The target is an SCP2 domain-containing protein from Pseudomonadota.

Target sequence: MTPPDRFARLPRLLAADADLMRRGHWLTVECRIDIGAEPFFLSISAGAIANLDRGLRLMRSTAFTFRAAEEAWARYWEPIPKPGWHDLFALTKRGAASMEGDLRPLLQNLQYFKDLLALPRLAQGA

Starting nanobody, numbered sequentially rather than by an antibody scheme: EVQLVESGGGLVQAGGSLRLFCAASGFTVSDYLTSWLRQAPGKRREWVALIDTDGDAFYADSVKDRFTISRDNAKNTVSLQMNSLKPEDTAIYFCARFDYDDDDPYGPGPVYWGQGTQVTVSS

Nothing here comes from a measurement; all structures and outcomes are predicted.

## Design 1: L50A and F98L

Two hydrophobic binder residues become smaller. L50 in CDR2 rests against target F89 and L107, and F98 in CDR3 lies against target R104, L107 and Q108. Predicted binding is much weaker, and the starting design is kept. The calculation cannot place the variant reliably. Lost packing around target L107 is a plausible cause, but the effects of the two changes cannot be separated.

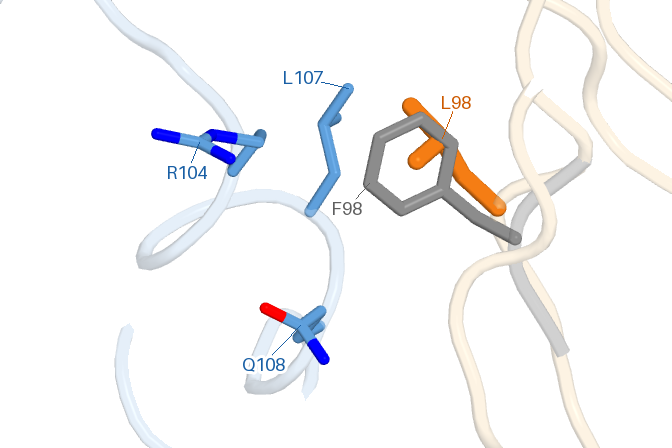
F98L is overlaid on the earlier design's pose, with the old side chain in gray, the new one in orange and target R104, L107 and Q108 in blue. In every panel, a dashed line is a polar contact in that particular model; only those that persist from model to model count as bonds in the text.

## Design 2: F58L

Binder F58 in CDR2, which contacts the target's helical residues F89, T92 and K93, becomes leucine. The modelled interface improves, making this the best design so far. L58 keeps all three partners, so it may simply fit the patch more comfortably than a rigid ring. Elsewhere, binder D61 is no longer close to the like charge of target E100, and binder E46 loses contact with target G101.

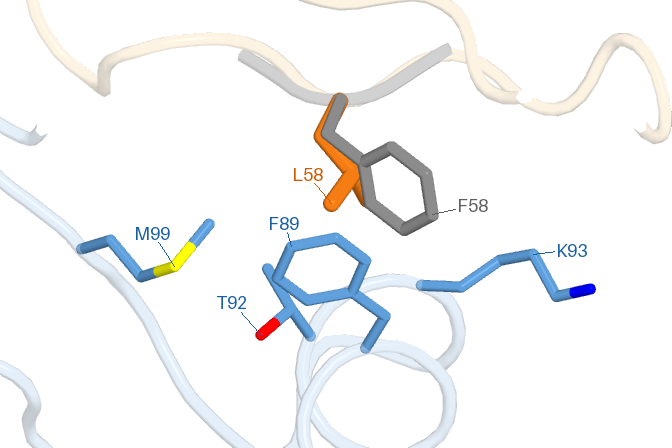
F58L is shown with target F89, T92, K93 and M99.

## Design 3: G109A

This change adds a methyl group to binder G109 in CDR3, whose backbone forms hydrogen bonds with both the backbone and the side chain of target Q108. The calculation strongly favors it, and A109 is carried forward. The hydrogen bonds persist, and alanine also packs against Q108. Binder Y100 gains packing and a hydrogen bond with target Q111, while binder P105 meets target R23. The methyl probably fills a small gap and may steady the loop, since alanine allows fewer backbone conformations than glycine.

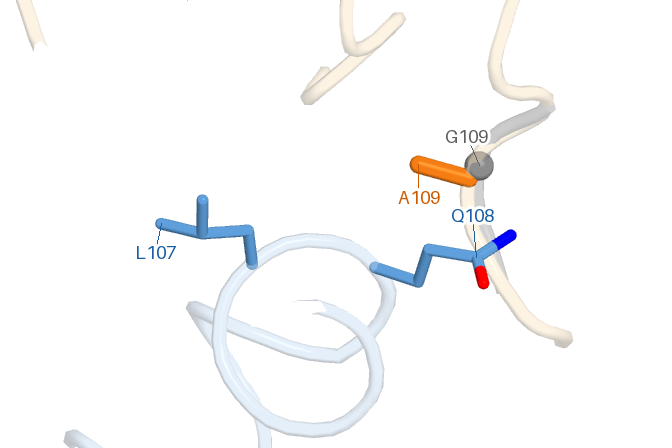
G109A is shown beside target L107 and Q108.

## Design 4: L58G

Glycine replaces binder L58, removing the side chain that covers target F89, T92 and K93. The modelled interface deteriorates, so leucine stays. G58 makes no consistent contact with the target, and leaving this patch bare is the likely cost. Among other shifts, binder F98 loses target R104 and binder Y100 trades target Q111 for the backbone of target L107.

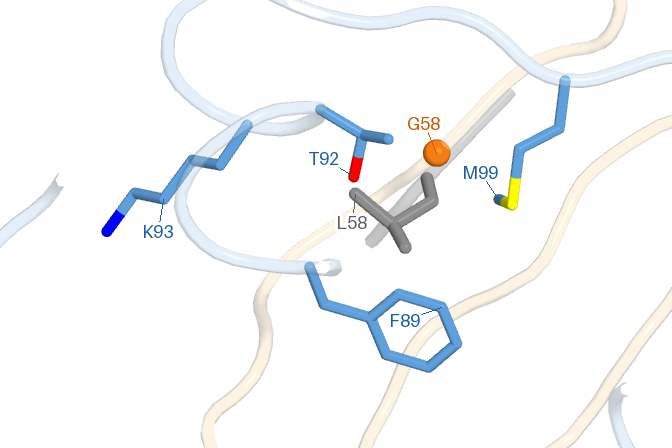
L58G is shown with target F89, T92, K93 and M99.

## Design 5: P110R

Binder P110 in CDR3 only grazes target Q108 and is changed to arginine. Predicted binding is stronger, and R110 joins the best design so far. The arginine itself finds no lasting partner. Binder Y100 leaves target Q111 to form a hydrogen bond with the backbone of target L107, binder Y106 packs against Q111, and binder F98 loses target R104. Removing proline may let the loop settle differently, though these mixed shifts do not clearly explain the gain.

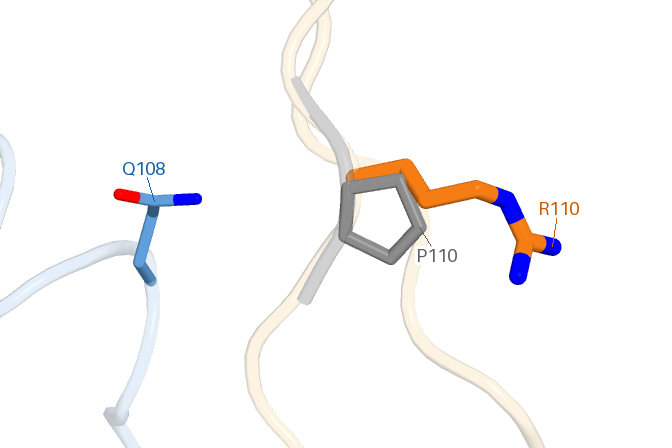
P110R is shown near target Q108.

## Design 6: L58F

Phenylalanine returns in place of binder L58, which sits against target F89, T92 and K93. The reversal is disfavored by the calculation, and L58 is retained. F58 touches the same residues, so the contacts alone do not account for the difference. The result agrees with design 2 despite the altered CDR3, which suggests a local preference for the shape of leucine.

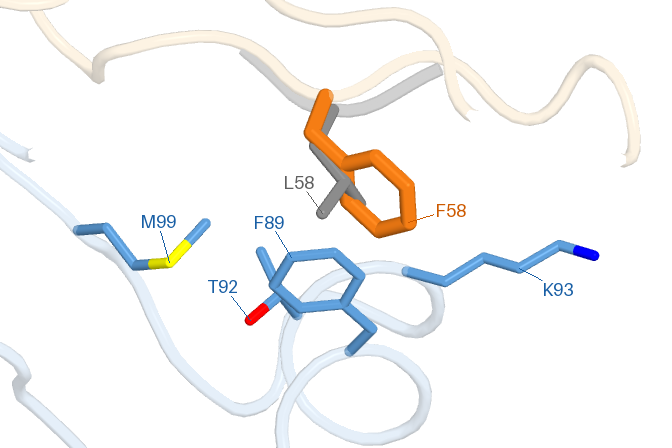
L58F is shown with target F89, T92, K93 and M99.

## Design 7: G107N and V111I

Both changes lie in CDR3, where binder G107 brushes target W26 and Q108 and binder V111 packs against Q108. Together they improve the modelled interface, and both are carried forward. N107 remains at the margin, whereas I111 reaches target R104 as well as Q108. Binder L37 also gains contact with R104, and binder P105 with target Q111. The extra carbon of isoleucine offers a plausible explanation, but neither change is tested alone.

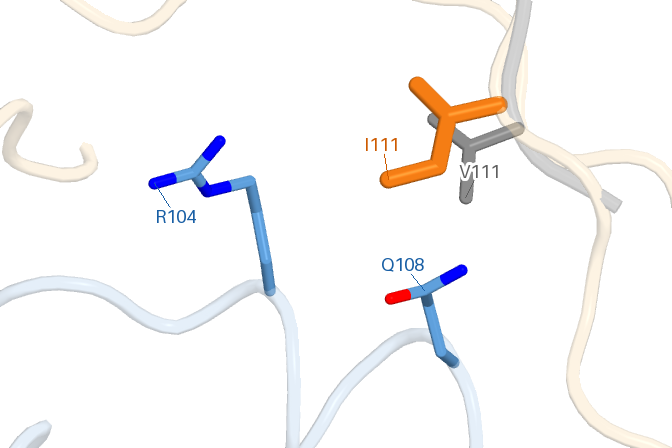
V111I is shown with target R104 and Q108.

## Design 8: N107Q

Binder N107, in only faint contact with target W26 and Q108, is lengthened to glutamine. Predicted binding is essentially unchanged, and N107 stays. Q107 skims the same two residues, suggesting that the exact reach of this amide matters little.

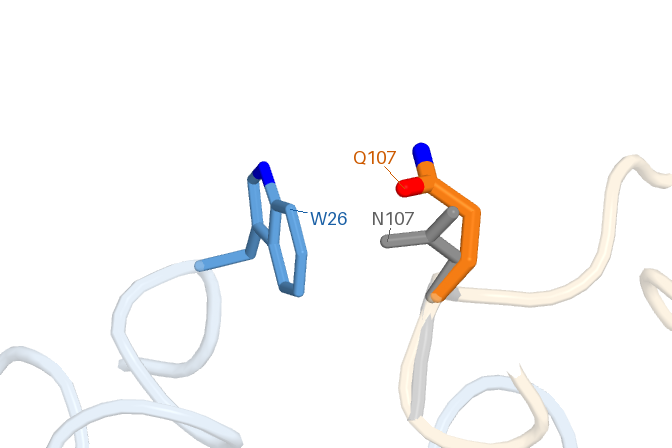
N107Q is shown near target W26.

## Design 9: S35R

Arginine replaces binder S35, a small CDR1 residue that lightly touches target L107. The calculation strongly disfavors the change, and serine is kept. No dependable bound arrangement emerges, so there are no new contacts to inspect. A long, charged side chain probably finds neither room nor a compensating charge beside this hydrophobic part of the target.

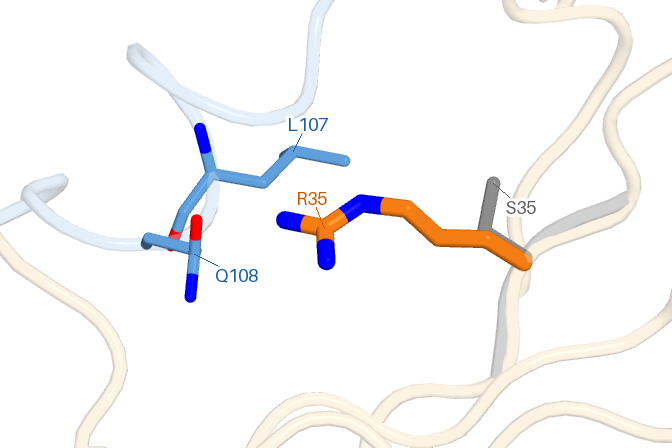
S35R is overlaid on the earlier design's pose, with target L107 and Q108.

## Design 10: P105T

Binder P105 in CDR3, which rests on target Q111, becomes threonine. Predicted binding is weaker, so the change is dropped. T105 only grazes target H25. Binder Y106 loses its packing with target Q111 and Y112, and binder Y100 loses its hydrogen bond to the backbone of target L107. Some contacts are gained, including a hydrogen bond from binder N107 to target W26. The proline ring likely holds the loop in a shape that positions both tyrosines.

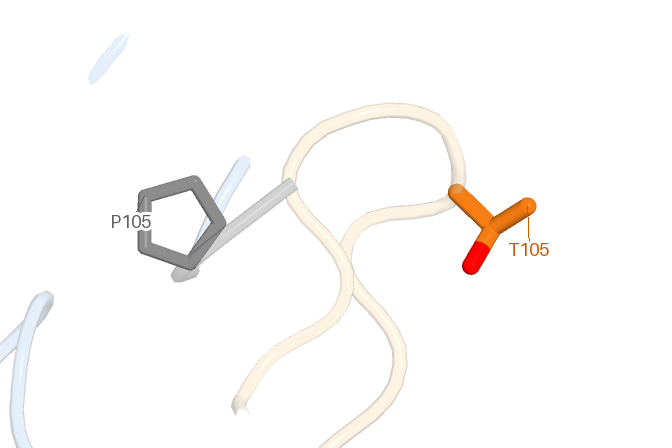
P105T is shown with the old binder overlaid on the new pose and no target residue near enough to draw.

## Design 11: N107W

A large aromatic side chain takes the place of binder N107, on the fringe of target W26 and Q108. The modelled interface is about as good as before, and the best design so far keeps asparagine. W107 does pack against W26, but without a clear benefit. With asparagine, glutamine and tryptophan faring alike, this appears to be a tolerant edge position.

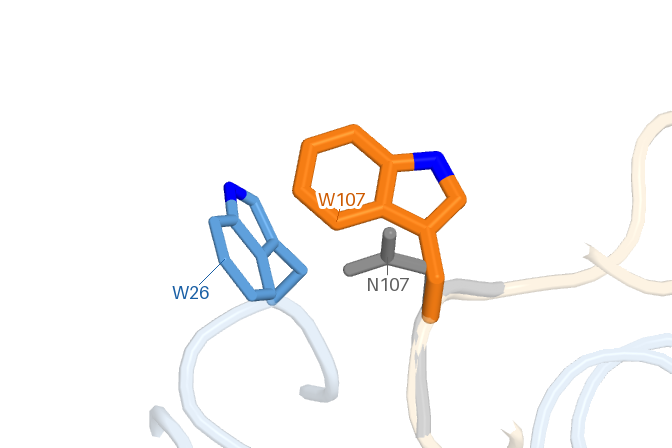
N107W is shown beside target W26.

## Design 12: L50I and L58M

Two CDR2 leucines are exchanged for other hydrophobic residues. Binder L50 contacts target F89 and L107, and binder L58 contacts target F89, T92 and K93. The pair is disfavored by the calculation, and both leucines remain. M58 keeps the same partners, while I50 holds L107 but loses F89. Binder D52 gains a salt bridge to K93. Poorer packing around F89 may be responsible, although either change could contribute.

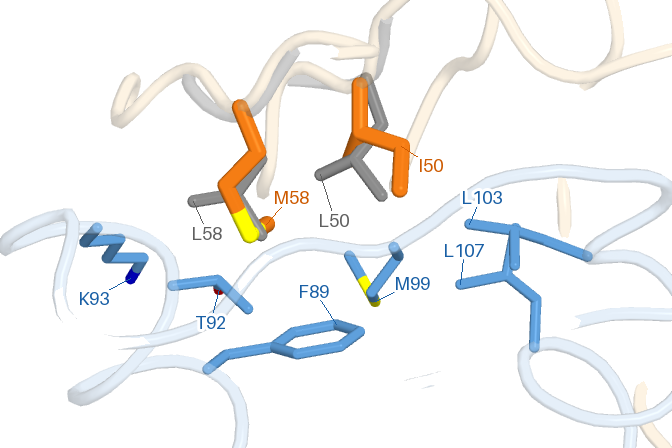
L50I and L58M are shown with target F89, T92, K93, M99, L103 and L107.

## Design 13: Y100M

Methionine replaces binder Y100, the CDR3 residue that forms a hydrogen bond with the backbone of target L107. The modelled interface deteriorates sharply, and tyrosine stays. M100 packs against target L110, but the hydrogen bond is gone and the binder shifts on the target. Binder P105 and Y106 both lose target Q111, and Y106 also loses target Y112. The ring and hydroxyl of Y100 probably anchor this stretch of the loop in a way that methionine cannot.

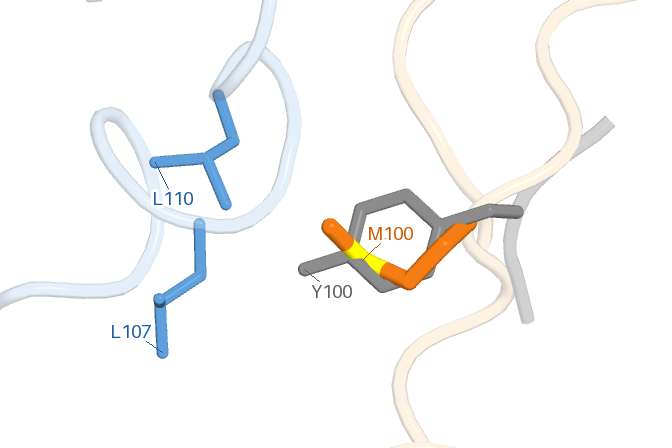
Y100M is shown with target L107 and L110.

## Design 14: L58Q

A polar amide is introduced where binder L58 meets target F89, T92 and K93. The result is weaker predicted binding, and leucine is kept. Q58 packs against T92 and forms a hydrogen bond with it, but gives up F89 and K93. Binder L50 loses target L107, and binder P105 and Y106 lose target Q111. New polar contacts, including binder D52 with target K93 and binder Y106 with target D19, apparently do not repay the lost packing.

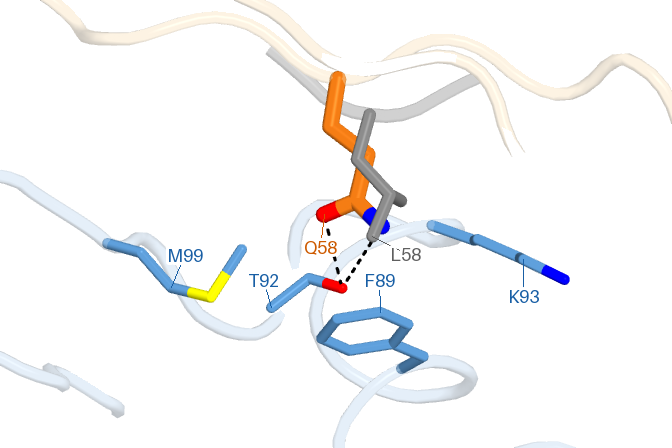
L58Q is shown with target F89, T92, K93 and M99.

## Design 15: L33N and L58V

Binder L33 in CDR1, which only just reaches target F89, becomes asparagine. Binder L58, lying against target F89, T92 and K93, is shortened to valine. Predicted binding is far weaker, and neither change is kept. The binder's position on the target is too uncertain to assign contacts. Both changes plausibly reduce the hydrophobic cover around F89, but the share of each is unknown.

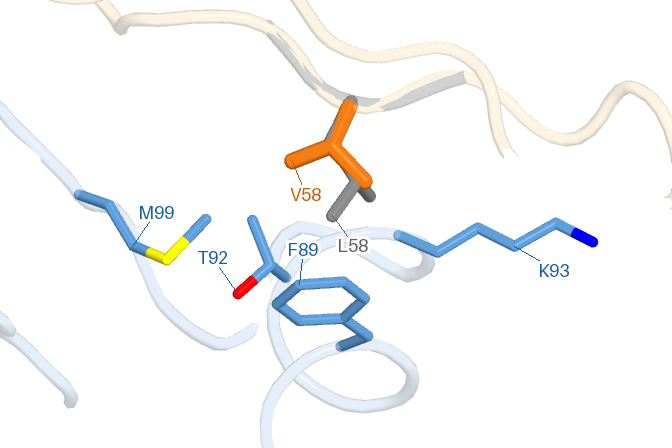
L58V is overlaid on the earlier design's pose, with target F89, T92, K93 and M99.

## Design 16: A109T

Binder A109 packs against target Q108 and holds it through backbone hydrogen bonds. Changing it to threonine is strongly disfavored by the calculation, so alanine remains. The variant yields no trustworthy model of the complex. Taken with design 3, this suggests a space that fits a methyl group but is too tight for a branched side chain.

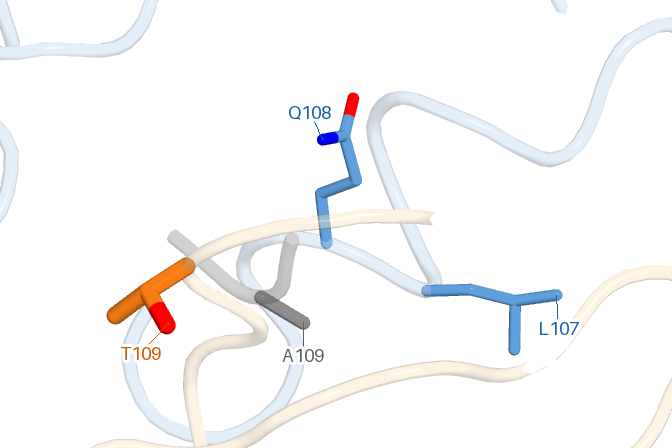
A109T is overlaid on the earlier design's pose, with target L107 and Q108.

## The best design overall

Design 7 is the best of the series, carrying F58L, G107N, G109A, P110R and V111I. Its predicted binding is much stronger than that of the starting nanobody, and its interface is modelled with confidence.

Final sequence: EVQLVESGGGLVQAGGSLRLFCAASGFTVSDYLTSWLRQAPGKRREWVALIDTDGDALYADSVKDRFTISRDNAKNTVSLQMNSLKPEDTAIYFCARFDYDDDDPYNPARIYWGQGTQVTVSS

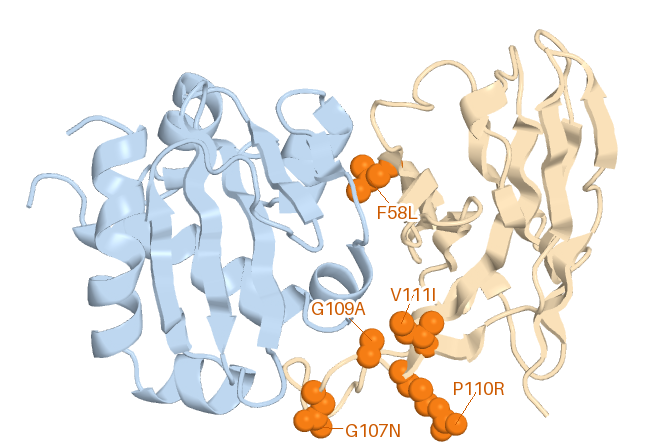
The whole final complex is shown with the target in pale blue, the binder in pale orange and the side chains that differ from the start as orange spheres.

## What this target wants from a binder

The predictions favor well-fitted hydrophobic side chains around target F89, T92, K93 and L107. At binder position 58, leucine is preferred to phenylalanine, glycine and glutamine. Binder L33, L50 and F98 also seem worth keeping, though that evidence comes only from paired changes.

In CDR3, the calculation favors alanine at 109 against target Q108, tyrosine at 100 for its hydrogen bond to the backbone of target L107, and proline at 105, which likely helps seat binder Y106 against target Q111 and Y112. Arginine is preferred to proline at 110. I111 is favored together with N107, although binder position 107 accepts glutamine or tryptophan about equally well.

The model also uses contacts that no design tests directly: binder W47 with target M99, G101 and L103, binder L37 and W113 with target R104, and a salt bridge from binder D56 to target K93.

The predictions argue most strongly against arginine at binder position 35, methionine at 100, threonine at 109, and paired changes that strip hydrophobic bulk from around target F89 and L107.